Student: What surface of the target does this nanobody cover?

Tutor: It covers one side of a helix and the neighboring strands of ZapA, a cell division protein from Alphaproteobacteria. Every structure and binding outcome here is computed, with nothing measured.

Student: Here is the target sequence: MARPLPFTAITDTGDKFDVDFPLHEATEAPMRVHQLLEDILTVVSREARRDGMANGDVLQACAMALAIRARVIVADPEVTTNLAKELTLAALEAVQEADVSAPPSGLA

And the starting nanobody: QVQLQESGGGLVQPGGSLRLSCAASGTGASINSGGWYRQAPGKERELVASIYPKDTTMYAESVEGRFTISRDNVKNTLYLQMNSLKPEDTAMYYCRDFDTQSWGQGTQVTVSS

Co-folded model of the target and the binder:
């Protein structure tokens, strides 16, 4: 049974996404995954806003970062590539079911 | 803007208990999702407990069973009940409001024999 990792993401427009990500069966440290995800999103959002990057370019950079991270793992590259694909698909599917809400008043 | 203020830290002996509070104030203050982090000297900040809509909670393995996160939606306050404290729990504790990404200034917890 996949354990959920709930997460609240705030978009650049201030919209709130409440997502339940399915954790992979082998996940050792869900709270560390949560914290790393927070840090990644913070950096990506900050740099995208600073440079005024197109959304497609931001998405491309994130995909390239994942590919590099998977390749540098000391393991069979076929295994790590397949893991990256599996995790990406599961995350994309989970976000499609996210609860999306407007920001709290005062964030206009 | 939402502003967060932690309180309730202090010096306690191993096995003791403390309750931390994180009061949210400002325009639209509300804590629907949030977490408690801690940072010991020379270490990175660590998320130890989080709470989400519908009162879903999660805990780091190192504190599960000993710490309990909760909130009071009327007082806009996030709590961390810390029981069976160990010297390893010594750290500055910070709260974070996930909706606004706001941080508090921290409250020190020191567990020493």
């Amino acid at each position: 049974m996949a354990r959920p990792l709930p997460f609240t993401a705030i978009t650049d427009t201030g919209d709130k996404f409440d997502v339940d990500f399915p954790l992979h069966e082998a996940t050792e440290a869900p709270m560390r995954v949560h914290q790393l995800l927070e840090d990644i999103l913070t950096v990506v959002s900050r740099e995208a806003r600073r440079d005024g990057m197109a959304n497609g370019d931001v998405l491309q950079a994130c995909a390239m970062a994942l590919a590099i991270r998977a390749r540098v793992i000391v393991a069979d590259p076929e295994v790590t590539t397949n893991l990256a694909k599996e995790l990406t698909l599961a995350a994309l599917e989970a976000v499609q079911e996210a609860d999306v809400s407007a920001p709290p008043s005062g964030l206009a | 803007q939402v502003q967060l203020q932690e309180s309730g830290g202090g010096l306690v002996q191993p096995g003791g208990s403390l309750r931390l509070s994180c009061a949210a104030s400002g325009t639209g203050a509300s804590i629907n999702s949030g977490g408690w982090y801690r940072q010991a000297p020379g270490k990175e900040r660590e998320l130890v407990a989080s709470i989400y809509p519908k009162d879903t909670t999660m805990y780091a393995e190192s504190v599960e069973g000993r710490f309990t996160i909760s909130r009071d939606n009327v007082k806009n306050t996030l709590y961390l009940q810390m029981n069976s404290l160990k010297p390893e729990d010594t750290a500055m504790y910070y709260c974070r409001d996930f909706d606004t990404q706001s941080w508090g200034q921290g409250t020190q917890v020191t567990v020493s024999s």

Numbering runs sequentially along each chain, without an antibody scheme. The first step puts tyrosine in place of Gly28, threonine in place of Ser50, phenylalanine in place of Tyr52 and serine in place of Arg96. What happens?

Tutor: Swaps are always in the binder, and the residues they touch are ZapA's. Gly28 grazes Pro104, Ser50 grazes Met31, Tyr52 hydrogen-bonds to His34 and the Pro6 backbone, and Arg96 forms a salt bridge with Glu38. Predicted binding is about unchanged, so the starting design stays. Those polar bonds disappear, perhaps offset by Tyr28 packing against Ser105, Thr50 against Met31, and Phe52 against Pro6 and Phe7.

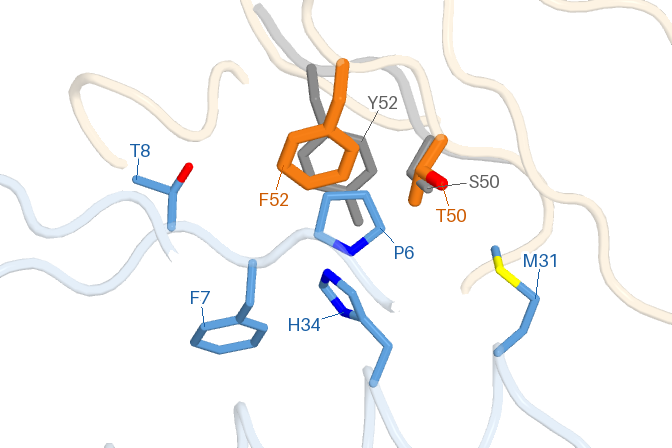
Phe52 and Thr50 near ZapA's Pro6, Phe7 and Met31, with old side chains gray, new ones orange and target residues blue. Each close-up shows one of several predicted models, with close polar atoms joined by dashes; only those that persist from model to model count as bonds in the text.

Student: What about leucine in place of Thr27, proline in place of Asn32, arginine in place of Ser50 and glutamate in place of Phe98?

Tutor: The first three only brush ZapA, while Phe98 in CDR3 rests against Thr8 and His34. The set is computed to be strongly unfavorable, leaving no reliable placement. Putting charges beside the helix may be costly.

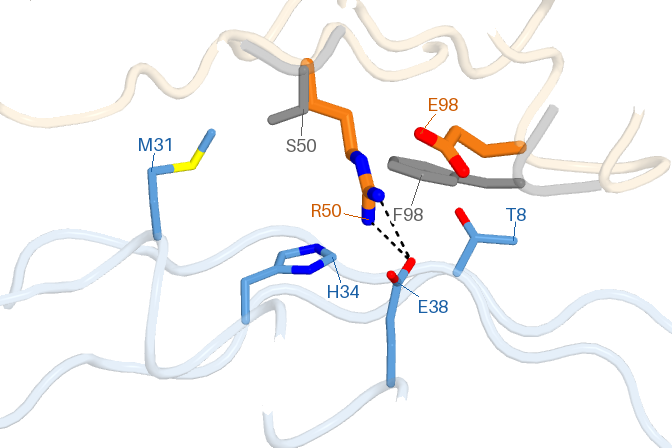
The Glu98 and Arg50 swaps, with ZapA's Thr8, Met31 and His34.

Student: And lysine in place of Tyr52, with leucine in place of Pro53?

Tutor: In CDR2, Tyr52 holds Pro6 and His34, and Pro53 skims Asp18. This is predicted to diminish binding greatly. No convincing complex emerges, so losing the ring against Pro6 is only a plausible cause.

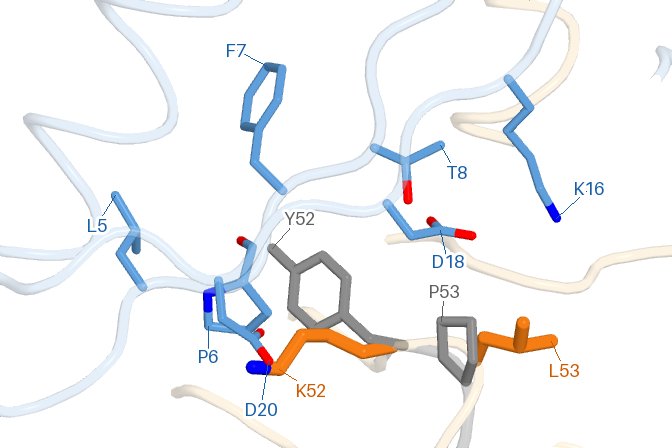
Lys52 and Leu53 overlaid on the earlier pose, near ZapA's Pro6 and Asp18.

Student: How about phenylalanine in place of Tyr59, isoleucine in place of Phe98 and methionine in place of Gln101?

Tutor: Tyr59 grazes Met31 and Gln101 grazes Ile10, while Phe98 lies against Thr8 and His34. The computed effect is very unfavorable, and the binder's position becomes uncertain. Branched isoleucine may substitute poorly for a flat ring.

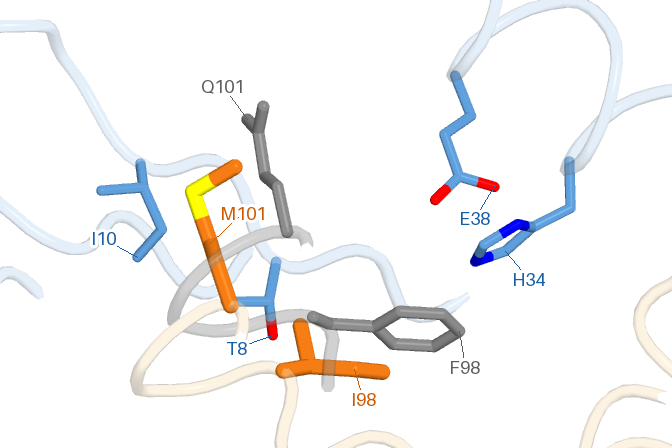
The Ile98 and Met101 swaps, with ZapA's Thr8, Ile10 and His34.

Student: Glycine in place of Asn32, serine in place of Met58 and phenylalanine in place of Tyr59?

Tutor: Asn32 brushes Lys16, Tyr59 brushes Met31, and Met58 covers Leu5, Pro6 and Met31. The step is computed to be neutral and is not kept. Ser58 retains only Met31, suggesting that methionine's reach is dispensable.

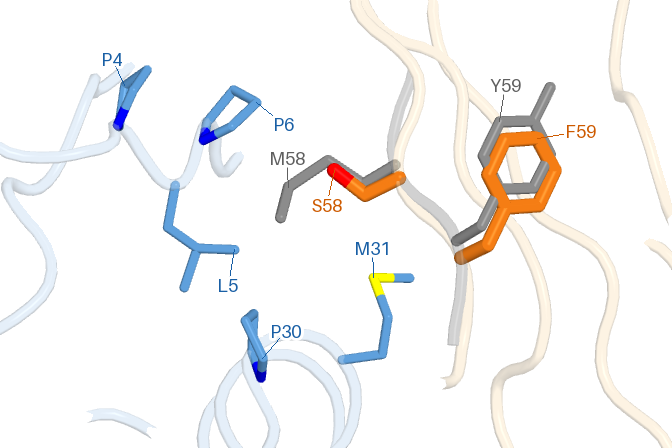
Ser58 and Phe59 beside ZapA's Leu5, Pro6 and Met31.

Student: What comes of histidine in place of Tyr52 and tyrosine in place of the binder's Asp99?

Tutor: Tyr52 bonds to Pro6 and His34, and the aspartate pairs with Lys16. These swaps are predicted to boost binding, giving a new best design so far. His52 keeps only the Pro6 packing. Tyr99 gives up the salt bridge but lies against Ile10 and Lys16 and hydrogen-bonds to the Gly14 backbone, a wider contact that may explain the gain.

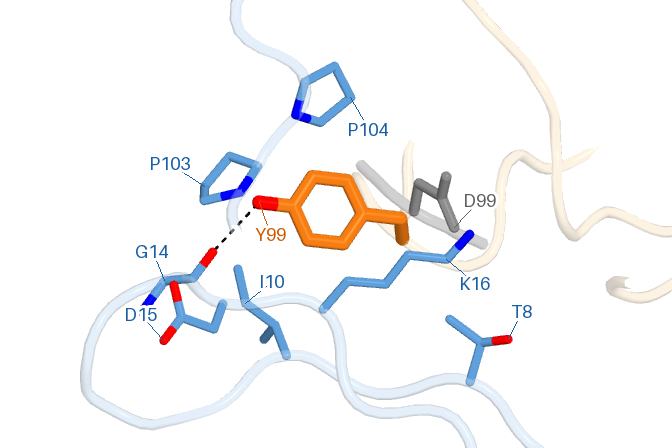
Tyr99 beside ZapA's Ile10, Gly14 and Lys16.

Student: From there, lysine in place of Thr56, glycine in place of Met58, tyrosine in place of Phe98 and glutamate in place of Tyr99?

Tutor: Thr56 skims Pro6, Met58 covers its hydrophobic patch, Phe98 meets Thr8 and His34, and Tyr99 has the contacts just described. The combination is computed to be favorable, and all four carry forward. Lys56 pairs with Asp20, and Glu99 with Lys16 while still reaching Ile10. Tyr98 rests on His34, Gly58 hardly contacts ZapA, and the binder's His52 gains hydrogen bonds to Thr8 and the Pro6 backbone. Matching the strands' charges probably helps, though no swap is isolated.

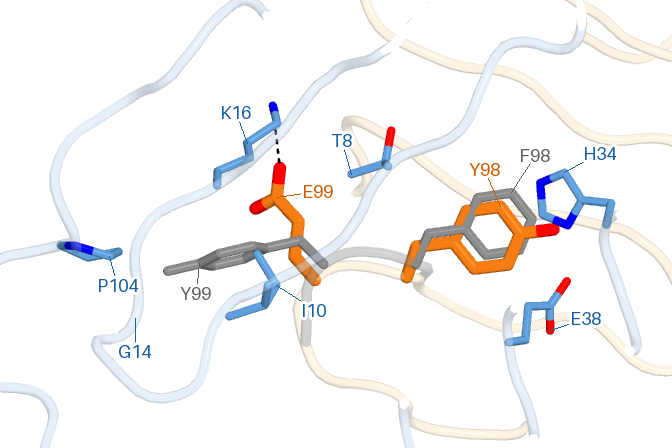
Glu99 and Tyr98 near ZapA's Ile10, Lys16 and His34.

Student: What about lysine in place of Arg96 and isoleucine in place of Tyr98?

Tutor: Arg96 pairs with Glu38, and Tyr98 leans on His34. The change is predicted to diminish binding. Lys96 scarcely reaches Glu38 and Ile98 meets Thr8 instead of His34, so the hold on the helix seems to loosen.

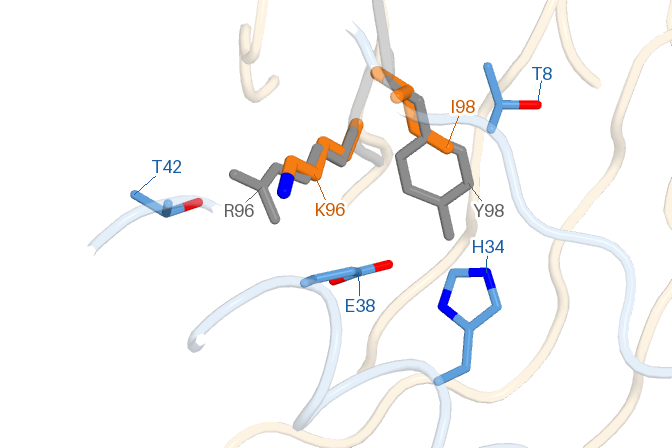
Ile98 and Lys96 near ZapA's Thr8, His34 and Glu38.

Student: Serine in place of His52, arginine in place of Lys56 and lysine in place of Tyr98?

Tutor: His52 engages Pro6, Phe7 and Thr8, Lys56 meets Pro6 and Asp20, and Tyr98 meets His34. This is computed to be highly unfavorable, with no dependable pose. Removing two rings may cost too much packing.

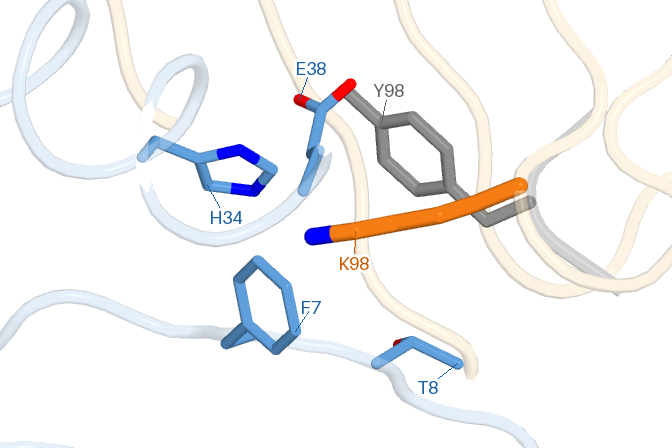
Lys98 overlaid on the earlier pose, near ZapA's Thr8 and His34.

Student: And glutamine in place of Ser50, with arginine in place of Pro53?

Tutor: Ser50 lightly touches Met31 and His34, and Pro53 sits against Asp18. The pair is predicted to diminish binding. Yet Gln50 packs against both helix residues, and Arg53 gains a salt bridge to Asp18 and a hydrogen bond to Ser101. The contacts don't explain the loss.

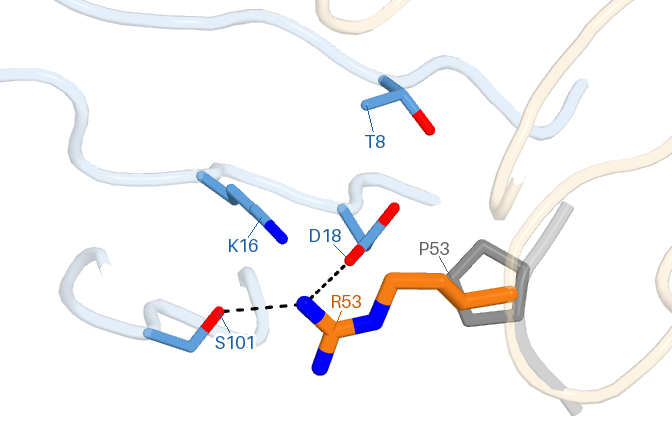
Arg53 beside ZapA's Asp18 and Ser101.

Student: How about threonine in place of Ser33, phenylalanine in place of Lys56 and arginine in place of Tyr59?

Tutor: Ser33 in CDR1 hydrogen-bonds to Thr8, Lys56 pairs with Asp20, and Tyr59 grazes Met31. The result is computed to be sharply unfavorable, without a trustworthy complex. Phenylalanine cannot answer Asp20's charge, which may contribute.

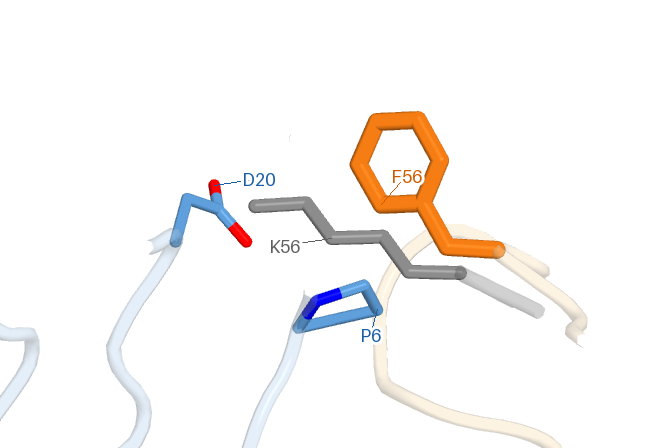
The Phe56 swap, with ZapA's Pro6 and Asp20.

Student: Proline in place of Gly58 and threonine in place of Tyr98?

Tutor: Gly58 just reaches Met31, while Tyr98 covers His34. The computed effect is unfavorable. Pro58 adds packing against Pro6 and Met31, but Thr98 trades His34 for Thr8, and the binder's Ser33 loses its hydrogen bond. Those losses may outweigh the addition.

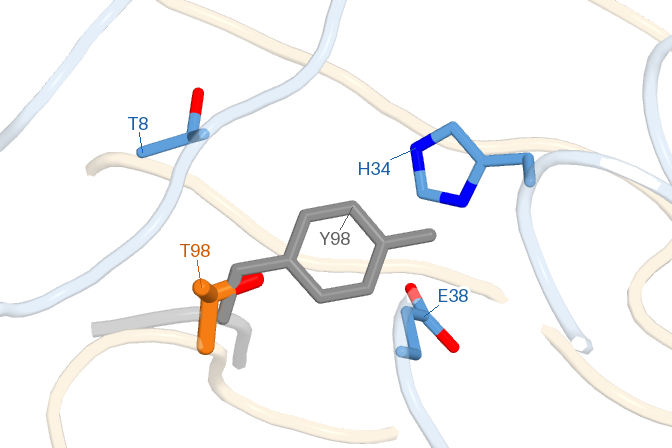
Thr98 near ZapA's Thr8 and His34.

Student: What of arginine in place of Lys56 and asparagine in place of Tyr98?

Tutor: Lys56 meets Pro6 and Asp20, and Tyr98 meets His34. This step is predicted to diminish binding. Arg56 bridges to both Asp18 and Asp20, but Asn98 merely brushes Glu38, making the missing ring the likelier cause.

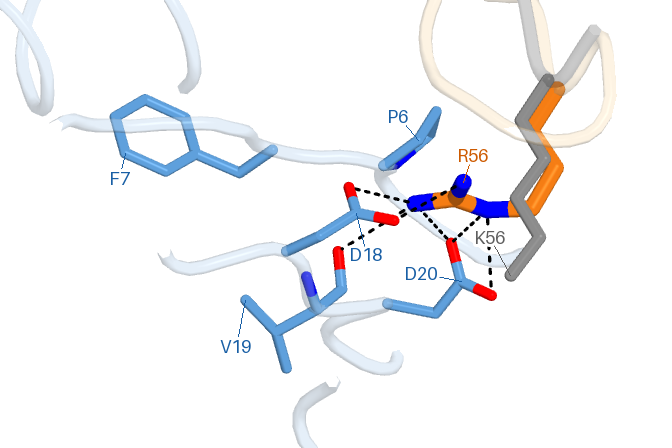
Arg56 beside ZapA's Asp18, Val19 and Asp20.

Student: Glutamate in place of Ser33 and leucine in place of Gly58?

Tutor: Ser33 bonds to Thr8, and Gly58 skims Met31. Together the swaps are computed to be unfavorable. Glu33 exchanges that hydrogen bond for a salt bridge with Lys16, and Leu58 contacts Leu5, Met31 and His34. Small residues may fit better, though the contacts leave the cause unclear.

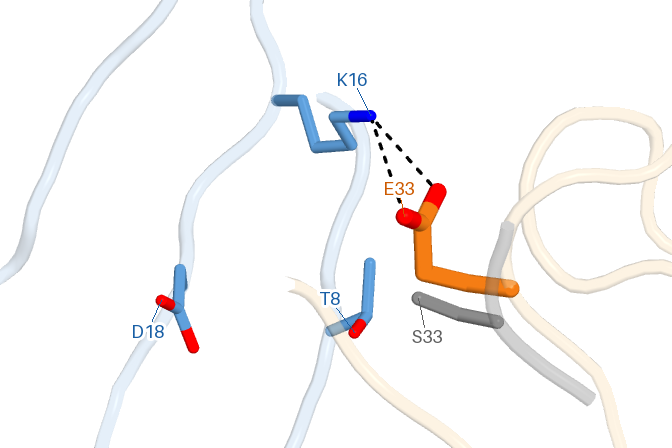
Glu33 near ZapA's Thr8 and Lys16.

Student: And lysine in place of Pro53, glycine in place of Lys54 and lysine in place of Gln101?

Tutor: Pro53 rests on Asp18, Lys54 pairs with ZapA's Asp99, and Gln101 grazes Thr42. The trio is predicted to boost binding and joins the best design so far. Lys53 takes over the salt bridge, packs against Asp18 and hydrogen-bonds to Ser101, while Gly54 and Lys101 make no lasting contact. Position 53 may present the charge better.

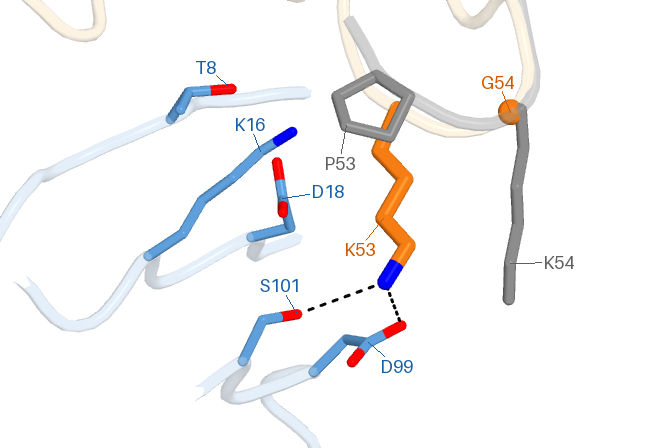
Lys53 and Gly54 near ZapA's Asp18, Asp99 and Ser101.

Student: Asparagine in place of Gly58, glutamate in place of Tyr59 and tyrosine in place of Arg96?

Tutor: The first two brush Met31, and Arg96 pairs with Glu38. This is predicted to diminish binding severely, leaving no clear pose. Losing the salt bridge may matter, but the earlier set containing Ser96 tolerates that, so tyrosine's bulk or the other swaps could be responsible.

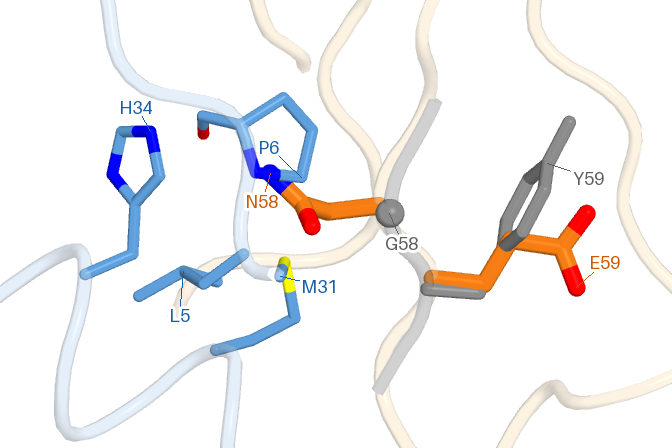
Asn58 and Glu59 overlaid on the earlier pose, near ZapA's Met31.

Student: What about proline in place of Lys53, isoleucine in place of Lys56 and tryptophan in place of Tyr98?

Tutor: The lysines pair with ZapA's Asp99 and Asp20, and Tyr98 lies on His34. The step is computed to be strongly unfavorable, with no credible placement. Removing both charges probably hurts, and tryptophan may be too large.

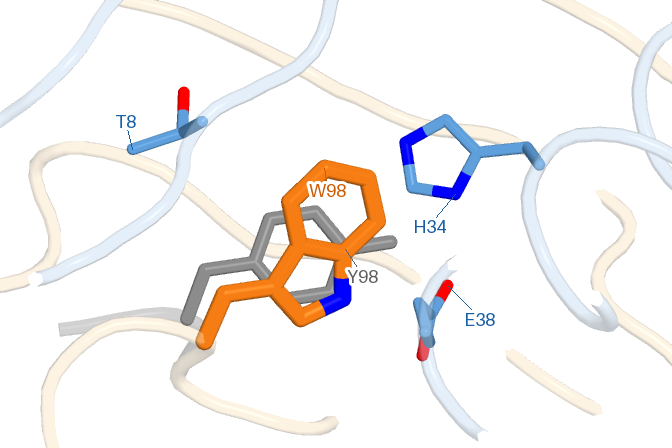
Trp98 overlaid on the earlier pose, near ZapA's His34 and Glu38.

Student: Threonine in place of Ser33, isoleucine in place of Gly58 and aspartate in place of Glu99?

Tutor: Ser33 bonds to Thr8, Gly58 grazes Met31, and Glu99 spans Ile10 and Lys16. These swaps are predicted to diminish binding. Thr33 loses the hydrogen bond, and the shorter aspartate keeps Lys16 but misses Ile10. Packing by Ile58 against Pro6 and Met31 apparently cannot compensate.

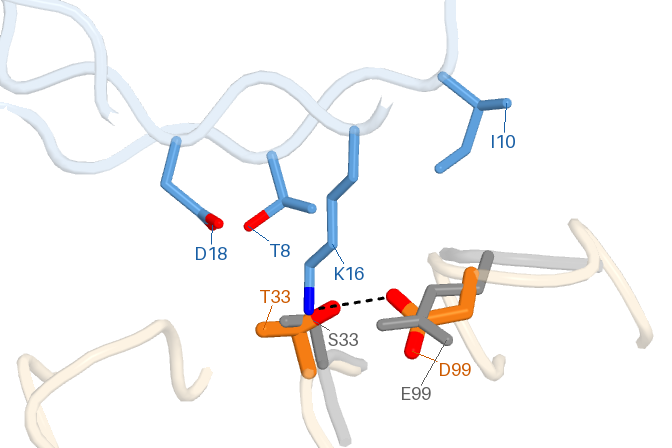
The binder's Asp99 and Thr33 near ZapA's Thr8, Ile10 and Lys16.

Student: Which design comes out best overall?

Tutor: The one carrying His52, Lys53, Gly54, Lys56, Gly58, Tyr98, Glu99 and Lys101. Its predicted binding is far better than the starting design's, with moderate confidence in the modelled interface.

Its sequence is: QVQLQESGGGLVQPGGSLRLSCAASGTGASINSGGWYRQAPGKERELVASIHKGDKTGYAESVEGRFTISRDNVKNTLYLQMNSLKPEDTAMYYCRDYETKSWGQGTQVTVSS

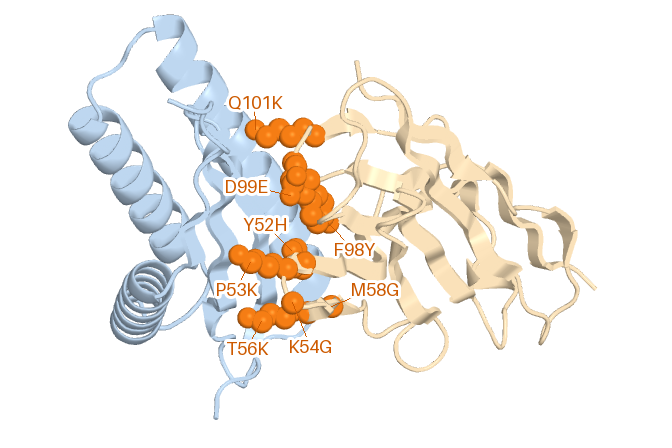
The whole complex, with ZapA pale blue, the binder pale orange and side chains that differ from the start as orange spheres.

Student: So what does ZapA want from a binder?

Tutor: Along the strands, the predictions favor complementary charges: lysines at binder positions 53 and 56 for ZapA's Asp99 and Asp20, and glutamate at 99, long enough to reach both Lys16 and Ile10. They also favor serine at 33 bonding to Thr8, and histidine at 52 combining ring packing with hydrogen bonds around Pro6, Thr8 and His34.

On the helix, they favor tyrosine or phenylalanine at 98 against His34. The binder's Tyr37 and Arg96 hold Glu38, while its framework Arg45 and Leu47 bond to Gln35.

Avoid giving up the rings at 52 and 98 or the charge at 56, and don't add contacts for their own sake, since every set that refills Gly58 is computed to be unfavorable. Because the swaps come in groups, each preference remains an inference.